# Side-chain swaps in an antibody Fv directed at a sarcosine oxidase gamma subunit

The target is a protein of the sarcosine oxidase gamma subunit family from Acetobacteraceae.

Target sequence: MSDVMTASQARFDVAAGPDLRRWVLQGRDAGLAAGAAAFGLSGVPDMLRTAQVAGGTAARLGPHELVFFAEPDRADAICSALQAGLKDIPSSLVEISDRQVAIDISGPDVELVLSSLSPMDFNIRAFPVGMATRTLLAKADGMVWRTGPQSFRLEVWRSFVPYMTEYLQKVACDVRF

Starting Fv, numbered sequentially along each chain: VH: QVQLVQSGAEVKKPGSSVKVSCKASGGTDVFSKFSWVRQAPGQGLEWMGWIILGIGYTNYAQKFQGRVIITADESSNTAYMELNSLKSEDTAVYYCAKAARIYDPGTQYPIGSVIDIWGQGTMVTVSS VL: DIVLTQTPLSLPVSLGDQASISCRSSQSLLDDDGNTFLHWYLQKPGQSPKLLIYKVSNRASGVPDRFSGSGSGTDFTLKISRVEAEDLGVYFCSQTDSSFRTTFGAGTKLELK

Folding the sequences together gives this model.
């Protein structure tokens, strides 16, 4: 008697991330320190870590790079503070809001979904809550960030959204291993 | 602001199929989630499944697995529910409903969703 | 499959009464992230359901503050501090589980004595 195998899907949810304003700060130690202070942080986040303020998040993606995210109602104040705090300090602050979108992925199988996109180790011991890094997500450049025990945010270029949508559709239809 | 308009009432024979449509006006994106929920006359609400509009990702209630097919046409912002092998027990009002996102108050990240906006319902009557 | 049991199934009231409706789940609704996705809906006669309370205790937009939700684990309560005529109808609790599937309680009909 052959068993009838019921197809099972990975248990995950997907949502469009919120509309945020986004800036990349590139600079040396003084620039990163001034940017972090202007953003409202007590210091520059550790490498590949995020830090939160009211209405905003900063991520340290490299030795000379911070990315800032701001909710719409805080964004003008944050932008003004960053510009004032970085005046006269060698650094580059570029707004990238229009180039990137966020995709939130969550659920008990979220690490399996991400492992189909990237060879990185997404186990929570290797990729703890609050960790963020740049990586390839299949063929798309992006940023991946663990926002909770079973949740991640992907930041991708807007032009790669159709590609990511098709890829997620494939993952949603796959039978479990 | 978001409105869900469903197709009209249907009368069906046992053993046949029905396909109900639900058109959304305004406020959708590729990740919008639509549920189908039915209500037999004088009875409670019964969740049938959902679809994420632009990716076609579906999740079905175990009771309806194998009988229900939920689809979407992103270009027209329309979701569809097809129920096969109809029985008299399938006589019900069929609702579509759009989810709203739930945000964590501290981080403002989306942490889940809840059925929020409901269509007007479509009466499906299965009789011999 | 998570079963939600509502009590009472029928709740006769006079206008101005306080009302309390219970929803008990077959297993804890506390997820691994510390969230509980337990919601309440009102269906007035001849209308589609309308969201009242989400995530145990949060009122949906436009819902009067005489409605409150509470509870944890397996036991949840919807309270109406002073029932008005517009509150009459059938109340449903619902939950969404870790596989993102939804179930509803059987409903509690709030009606005049």

All structures and binding changes described here come from computational prediction, and none has been measured.

## CDR-H2 and the nearby aromatic contacts

VH Gly54, which only grazes target Thr165, receives a large aromatic side chain. VH G54F: predicted binding deteriorates sharply versus the starting design. The model no longer places the Fv reliably on the target. The loop may lack room for a ring here, or may need a backbone shape that glycine adopts most easily.

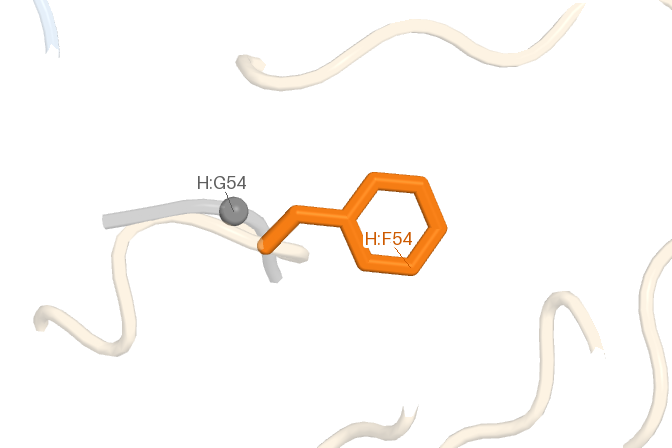
The VH G54F site, with no target residue near enough to draw; close-ups show old side chains in gray, new ones in orange and target residues in blue. Only one of the repeated predictions is pictured each time, with dashes for its possible hydrogen bonds; some don't hold up in repeat predictions, and the text doesn't count them.

VH Tyr57 lies against target Gln9, Phe12 and Ala172 and hydrogen-bonds to the backbone of Ala10 and Phe12. VL Phe100 rests on target Phe12, Asp13, Gly107 and Pro108. What is modeled here is VH Y57W and VL F100V together with VH G54A, and the combination appears to impair binding severely. No dependable complex emerges. Tryptophan adds bulk, valine shortens a broad contact and alanine restricts the loop, so any of them could be responsible.

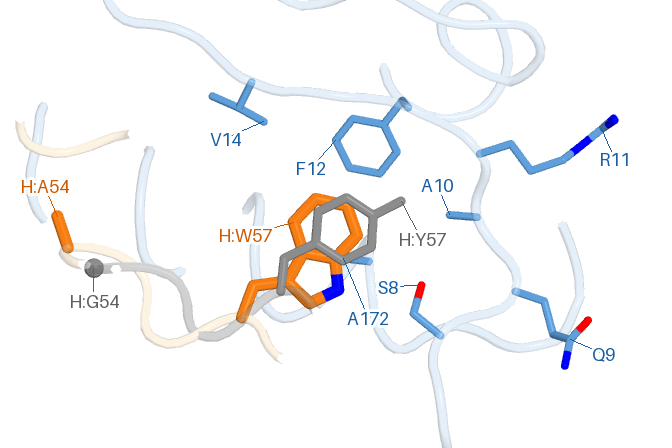
VH Y57W and G54A, with target Ser8 to Phe12, Val14 and Ala172.

VH Phe31 covers target Val14, Ala15, Ala16 and Ile103, while VH Ile55 leans on the target helix at Thr165. With VH F31L, I55V and Y57W, the binder is expected to bind far less tightly. Its position is again uncertain. Smaller side chains at VH 31 and 55 might leave nonpolar surface uncovered, although the tryptophan is also a suspect.

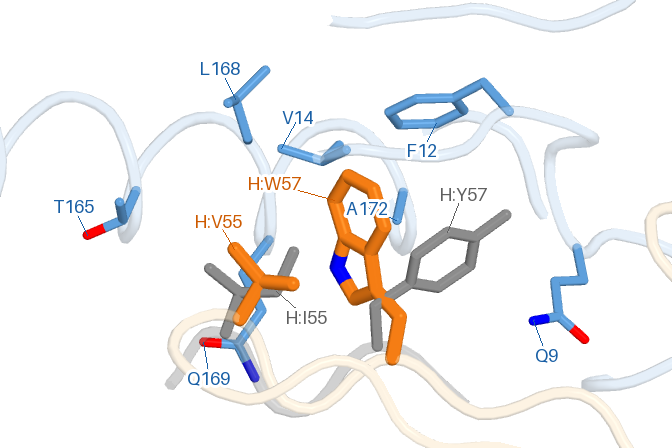
VH Y57W and I55V, with target Gln9, Phe12, Val14, Thr165, Leu168, Gln169 and Ala172.

## The VL loops and the surroundings of target Asp13

VL Asp33 sits against target Pro149, and the next swap reverses its charge. VL D33K: computed binding deteriorates versus the working design, which is still the starting Fv. Lysine keeps the proline contact, but VH Tyr109 loses its hydrogen bond to target Gln52. A small shift of the Fv could connect these observations, though the local contact does not explain the decline.

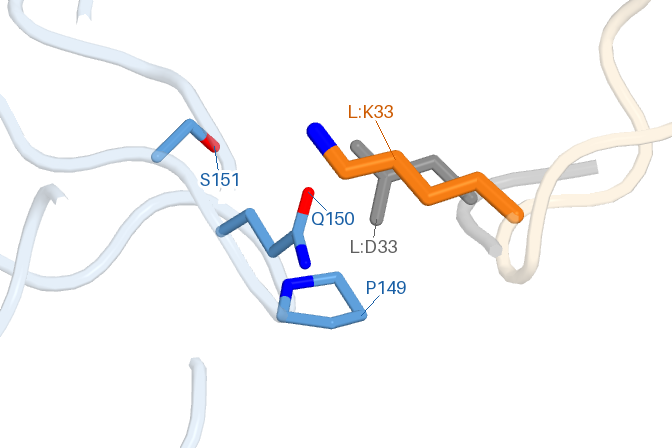
VL D33K, with target Pro149, Gln150 and Ser151.

VH Ile52 makes only glancing contact with target Asp13 and Val14, and VH Ile55 meets target Thr165. The modeled variant shortens both, through VH I52V and I55V, and appears to weaken binding greatly. The prediction settles on no convincing arrangement. Since Ile52 offers the target so little, it may matter as support for CDR-H2, but this pair does not separate the swaps.

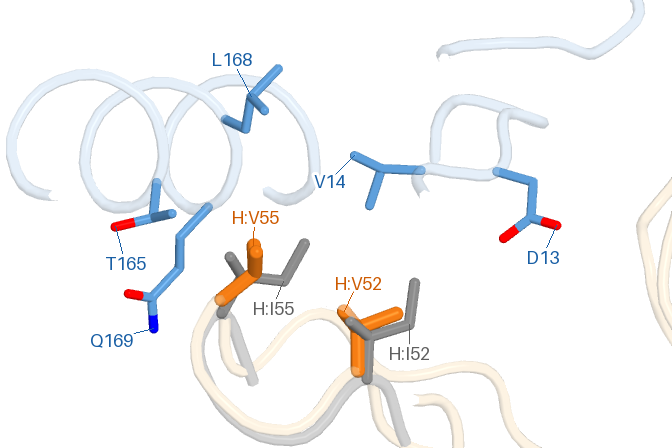
VH I55V and I52V, with target Asp13, Val14, Thr165, Leu168 and Gln169.

Another variant revisits VH Gly54, beside target Thr165, and VL Phe100, which spans the target's Phe12 and Pro108 loops. With VH G54A and VL F100Q, the binder is expected to bind much less tightly. The docking is unreliable. A flexible, polar glutamine is probably a poor substitute for a ring against phenylalanine and proline, but the loss of glycine could equally be the cause.

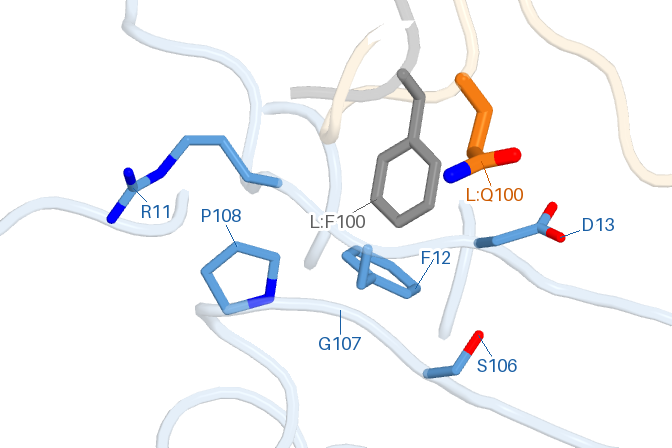
VL F100Q, with target Arg11 to Asp13 and Ser106 to Pro108.

VH Arg101 lies on target Ala15 and hydrogen-bonds to the backbone of Ala16, while VH Tyr57 holds the target backbone at Ala10 and Phe12. VH Y57N with R101Y: predicted binding falls far below that of the working design. No trustworthy structure results. Asparagine may be too short to reach its backbone partners, and tyrosine cannot reproduce arginine's charged tip, so two attachments may be compromised at once.

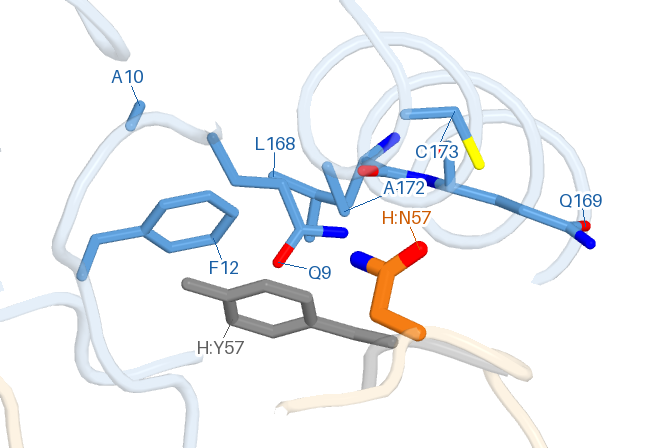
VH Y57N overlaid on the working design's pose, with target Gln9, Ala10, Phe12, Leu168, Gln169, Ala172 and Cys173.

VH Lys33 forms a salt bridge with target Asp13. What is modeled in this case is VH K33L alone, and it appears to impair binding severely. The Fv loses its well-defined position. Leucine cannot pair with a carboxylate, and it probably leaves the aspartate partly buried without a compensating charge.

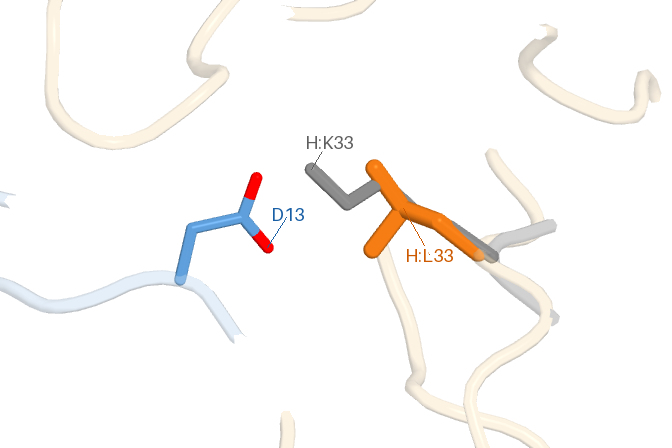
VH K33L overlaid on the working design's pose, with target Asp13.

VH Asp29 just brushes target Ala16, VH Ile52 skims target Asp13 and Val14, and VL Phe100 fills the space by target Phe12 and Pro108. With VH D29N, VH I52V and VL F100L, binding is expected to be far weaker. Conservative as the swaps are, the complex cannot be modeled with confidence. Leucine may lack the flat face this site suits, but I52V also belongs to an earlier unfavorable variant.

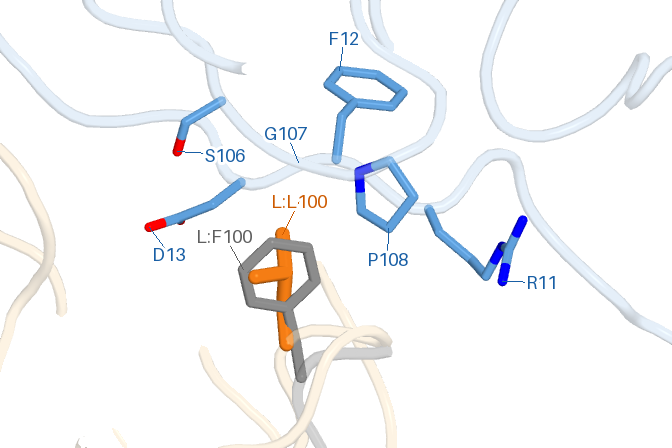
VL F100L, with target Arg11 to Asp13 and Ser106 to Pro108.

VH Tyr109 hydrogen-bonds to target Gln52 and Thr57 and rests on Trp145, Thr147 and Arg153. VH Ser113 lies at the margin of target Asp13, and VH Phe31 occupies the nonpolar patch around target Ile103. VH F31Y, Y109F and S113M together: modeled binding deteriorates sharply. The orientation of the Fv becomes uncertain. A hydroxyl added in a nonpolar patch, another removed from its partners, and a methionine crowding the aspartate are all possible causes.

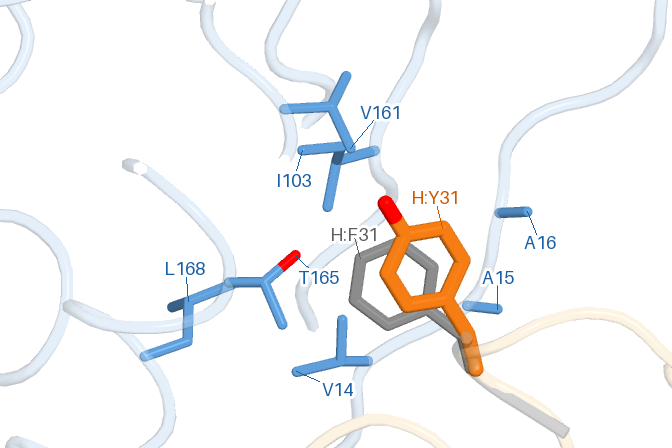
VH F31Y overlaid on the working design's pose, with target Val14 to Ala16, Ile103, Val161, Thr165 and Leu168.

## CDR-H2 between the target's N-terminal segment and helix

VH Thr58 has only slight contact with target Gln9. The modeled swap is VH T58K, and it appears to leave binding essentially unaffected. The lysine's backbone hydrogen-bonds to target Gln9, and VH Phe31 reaches target Thr165, while VH Gln108 leaves target Glu71. A backbone bond needs no particular side chain, so lysine probably adds little, and the swap is not retained.

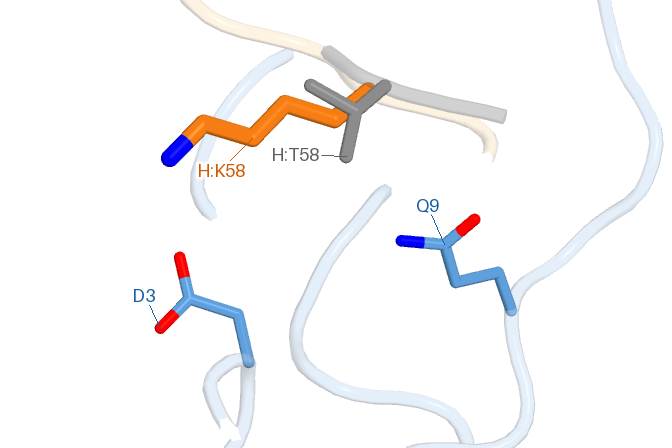
VH T58K, with target Asp3 and Gln9.

VH Ile55, against target Thr165, is now changed by itself. With VH I55V, the binder is expected to bind about as tightly. Valine touches target Thr165, Leu168 and Gln169, so either branched side chain seems to suit this helix. The working design keeps isoleucine. The result suggests that the earlier losses involving I55V arose from its companion swaps, notably VH I52V.

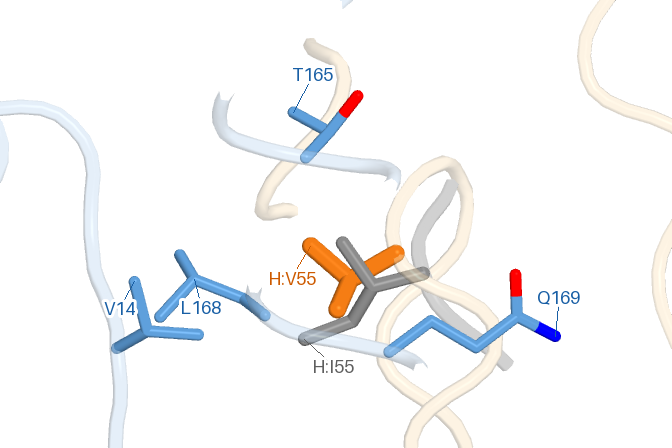
VH I55V, with target Val14, Thr165, Leu168 and Gln169.

VH Ile52, at the edge of target Asp13 and Val14, is next enlarged. VH I52F: predicted binding deteriorates greatly versus the working design. No credible binding arrangement remains. Because both a larger and, apparently, a smaller side chain are unfavorable, isoleucine may provide a close fit that shapes the loop.

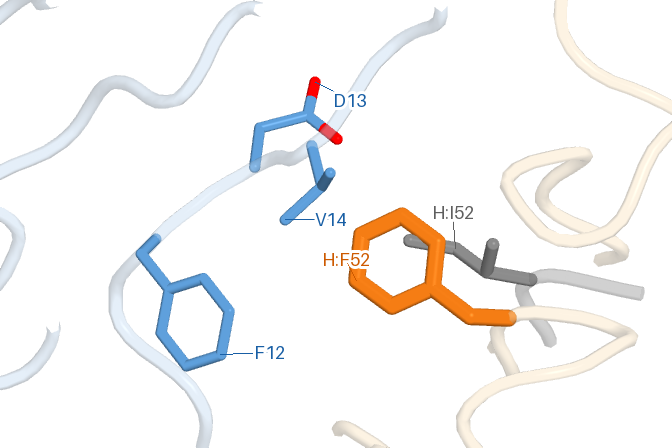
VH I52F, with target Phe12, Asp13 and Val14.

VH Tyr57 bridges target Phe12 and Ala172 while bonding to the nearby target backbone, whereas VH Gly106 has no persistent target contact. What is modeled here is VH Y57K with G106V, and it appears to enhance binding. Lysine keeps the backbone bond to target Ala10 and the packing on Phe12 and Ala172, giving up the Gln9 contact and the bond to Phe12. Valine stays clear of the target, and VH Pro110 gains contact with target Ala15. A slender chain with a hydrogen-bonding tip may suit position 57, or valine may steady CDR-H3. Neither is tested alone, and both enter the working design.

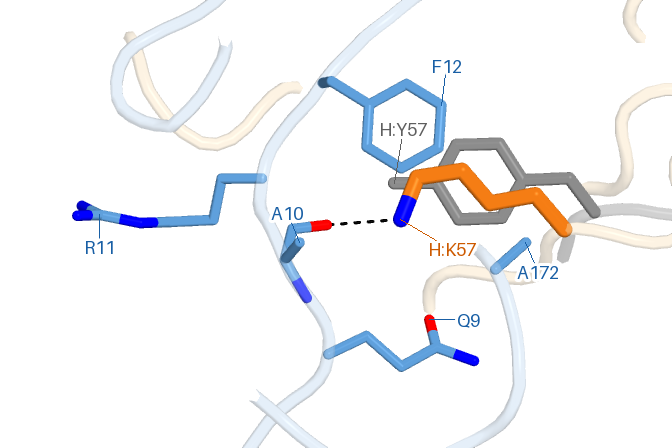
VH Y57K, with target Gln9 to Phe12 and Ala172.

## CDR-H3 and the target's strands

In the updated working design, VH Tyr109 rests on target Trp145, Thr147 and Arg153, while VH Tyr103 and Ile115 make no lasting target contact. With VH Y103R, Y109R and I115L, the binder is expected to bind far less tightly. Its placement is unresolved. The arginines could be repelled by target Arg153, or leucine could disturb the base of the loop.

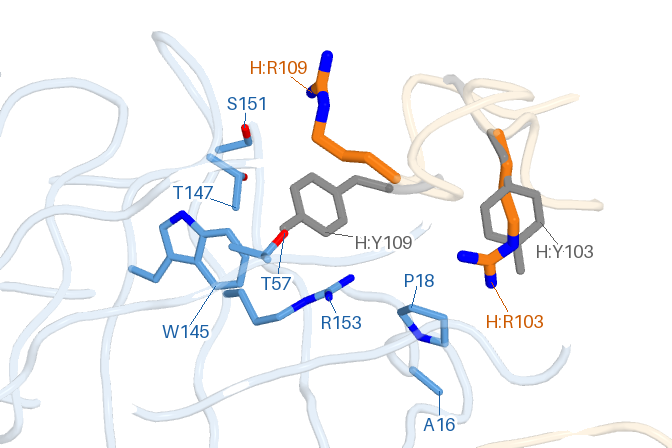
VH Y109R and Y103R overlaid on the working design's pose, with target Ala16, Pro18, Thr57, Trp145, Thr147, Ser151 and Arg153.

The same two tyrosines are now replaced along with VH Gln108, which touches target Glu71. VH Y103R, Q108L and Y109R: predicted binding improves greatly over the working design, and all three are kept. VH Arg103 forms a salt bridge with target Asp104 and a hydrogen bond to the backbone of Ala16, despite lying near the like charge of Arg153. VH Leu108 contacts target Pro18 and Glu71, and its backbone bonds to Arg153. VH Arg109 lies on target Thr147 and Gly148. Elsewhere, VH Ile55 gains target Val14 and VH Pro110 loses target Ala15.

The new charge pair and the nonpolar contact with proline plausibly contribute. Since the preceding variant has the same arginines, they cannot be prohibitive in themselves, and the difference lies in adding Leu108, keeping Ile115, or both.

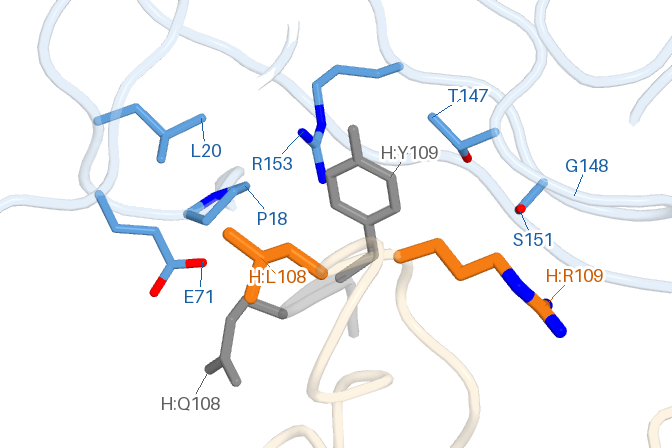
VH Y109R and Q108L, with target Pro18, Leu20, Glu71, Thr147, Gly148, Ser151 and Arg153.

VH Ile111 has no sustained contact with the target. The modeled swap is VH I111L, which appears to enhance binding and is retained. Leucine does not engage the target either, but VH Thr107 now meets target Gln52 and VL Asp33 regains target Pro149. The benefit is presumably indirect, perhaps through the way CDR-H3 settles.

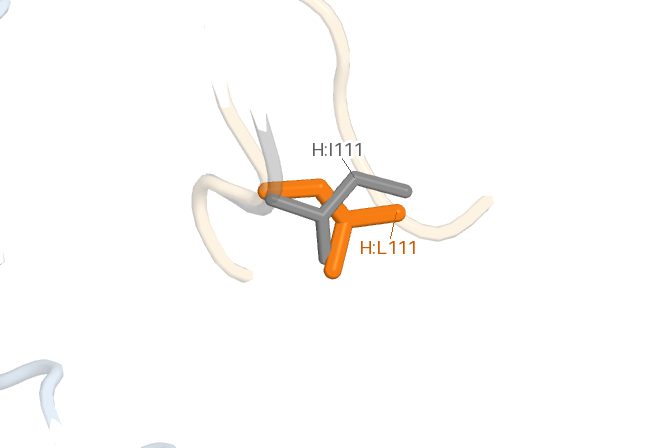
The VH I111L site, with no target residue near enough to draw.

## The assembled interface

The best design overall carries VH Y57K, Y103R, G106V, Q108L, Y109R and I111L, with VL unchanged. Its interface is modeled with confidence, and it is predicted to bind far more tightly than the starting Fv.

Final sequence: VH: QVQLVQSGAEVKKPGSSVKVSCKASGGTDVFSKFSWVRQAPGQGLEWMGWIILGIGKTNYAQKFQGRVIITADESSNTAYMELNSLKSEDTAVYYCAKAARIRDPVTLRPLGSVIDIWGQGTMVTVSS VL: DIVLTQTPLSLPVSLGDQASISCRSSQSLLDDDGNTFLHWYLQKPGQSPKLLIYKVSNRASGVPDRFSGSGSGTDFTLKISRVEAEDLGVYFCSQTDSSFRTTFGAGTKLELK

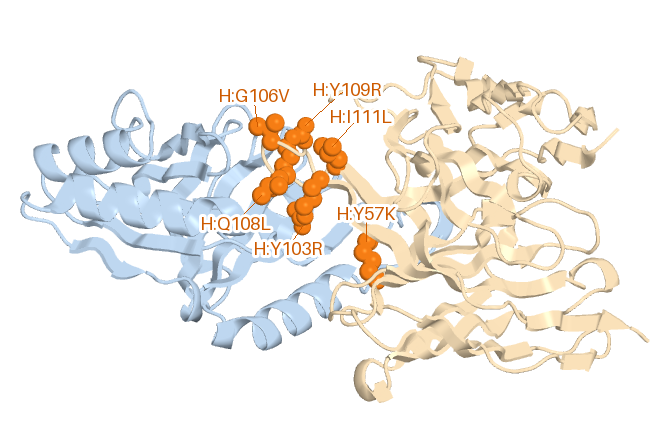
The whole final complex, with the target in pale blue, the binder in pale orange and side chains that differ from the start as orange spheres.

The predictions favor a binder that follows the target from Gln9 to Pro18, bonding to its backbone and pairing its acidic residues with positive charges. VH Lys33 and, in the final model, VH Arg101 meet target Asp13, while VH Arg103 meets target Asp104. Nonpolar contacts surround these pairs: VH Phe31 on target Val14 to Ala16 and Ile103, VL Phe100 between target Phe12 and Pro108, and VH Leu108 on target Pro18. The target helix accepts isoleucine or valine at VH 55, and the long, polar-tipped VH Lys57 fits beside target Phe12 and Ala172. Within CDR-H3, leucine is preferred to isoleucine at VH 111.

The clearest swaps to avoid, by these predictions, are a nonpolar replacement for VH Lys33, a bulky ring at VH 52 or 54, and lysine at VL 33. Retaining VH Phe31, VH Ile115 and VL Phe100 also looks prudent, although that evidence comes only from combined swaps.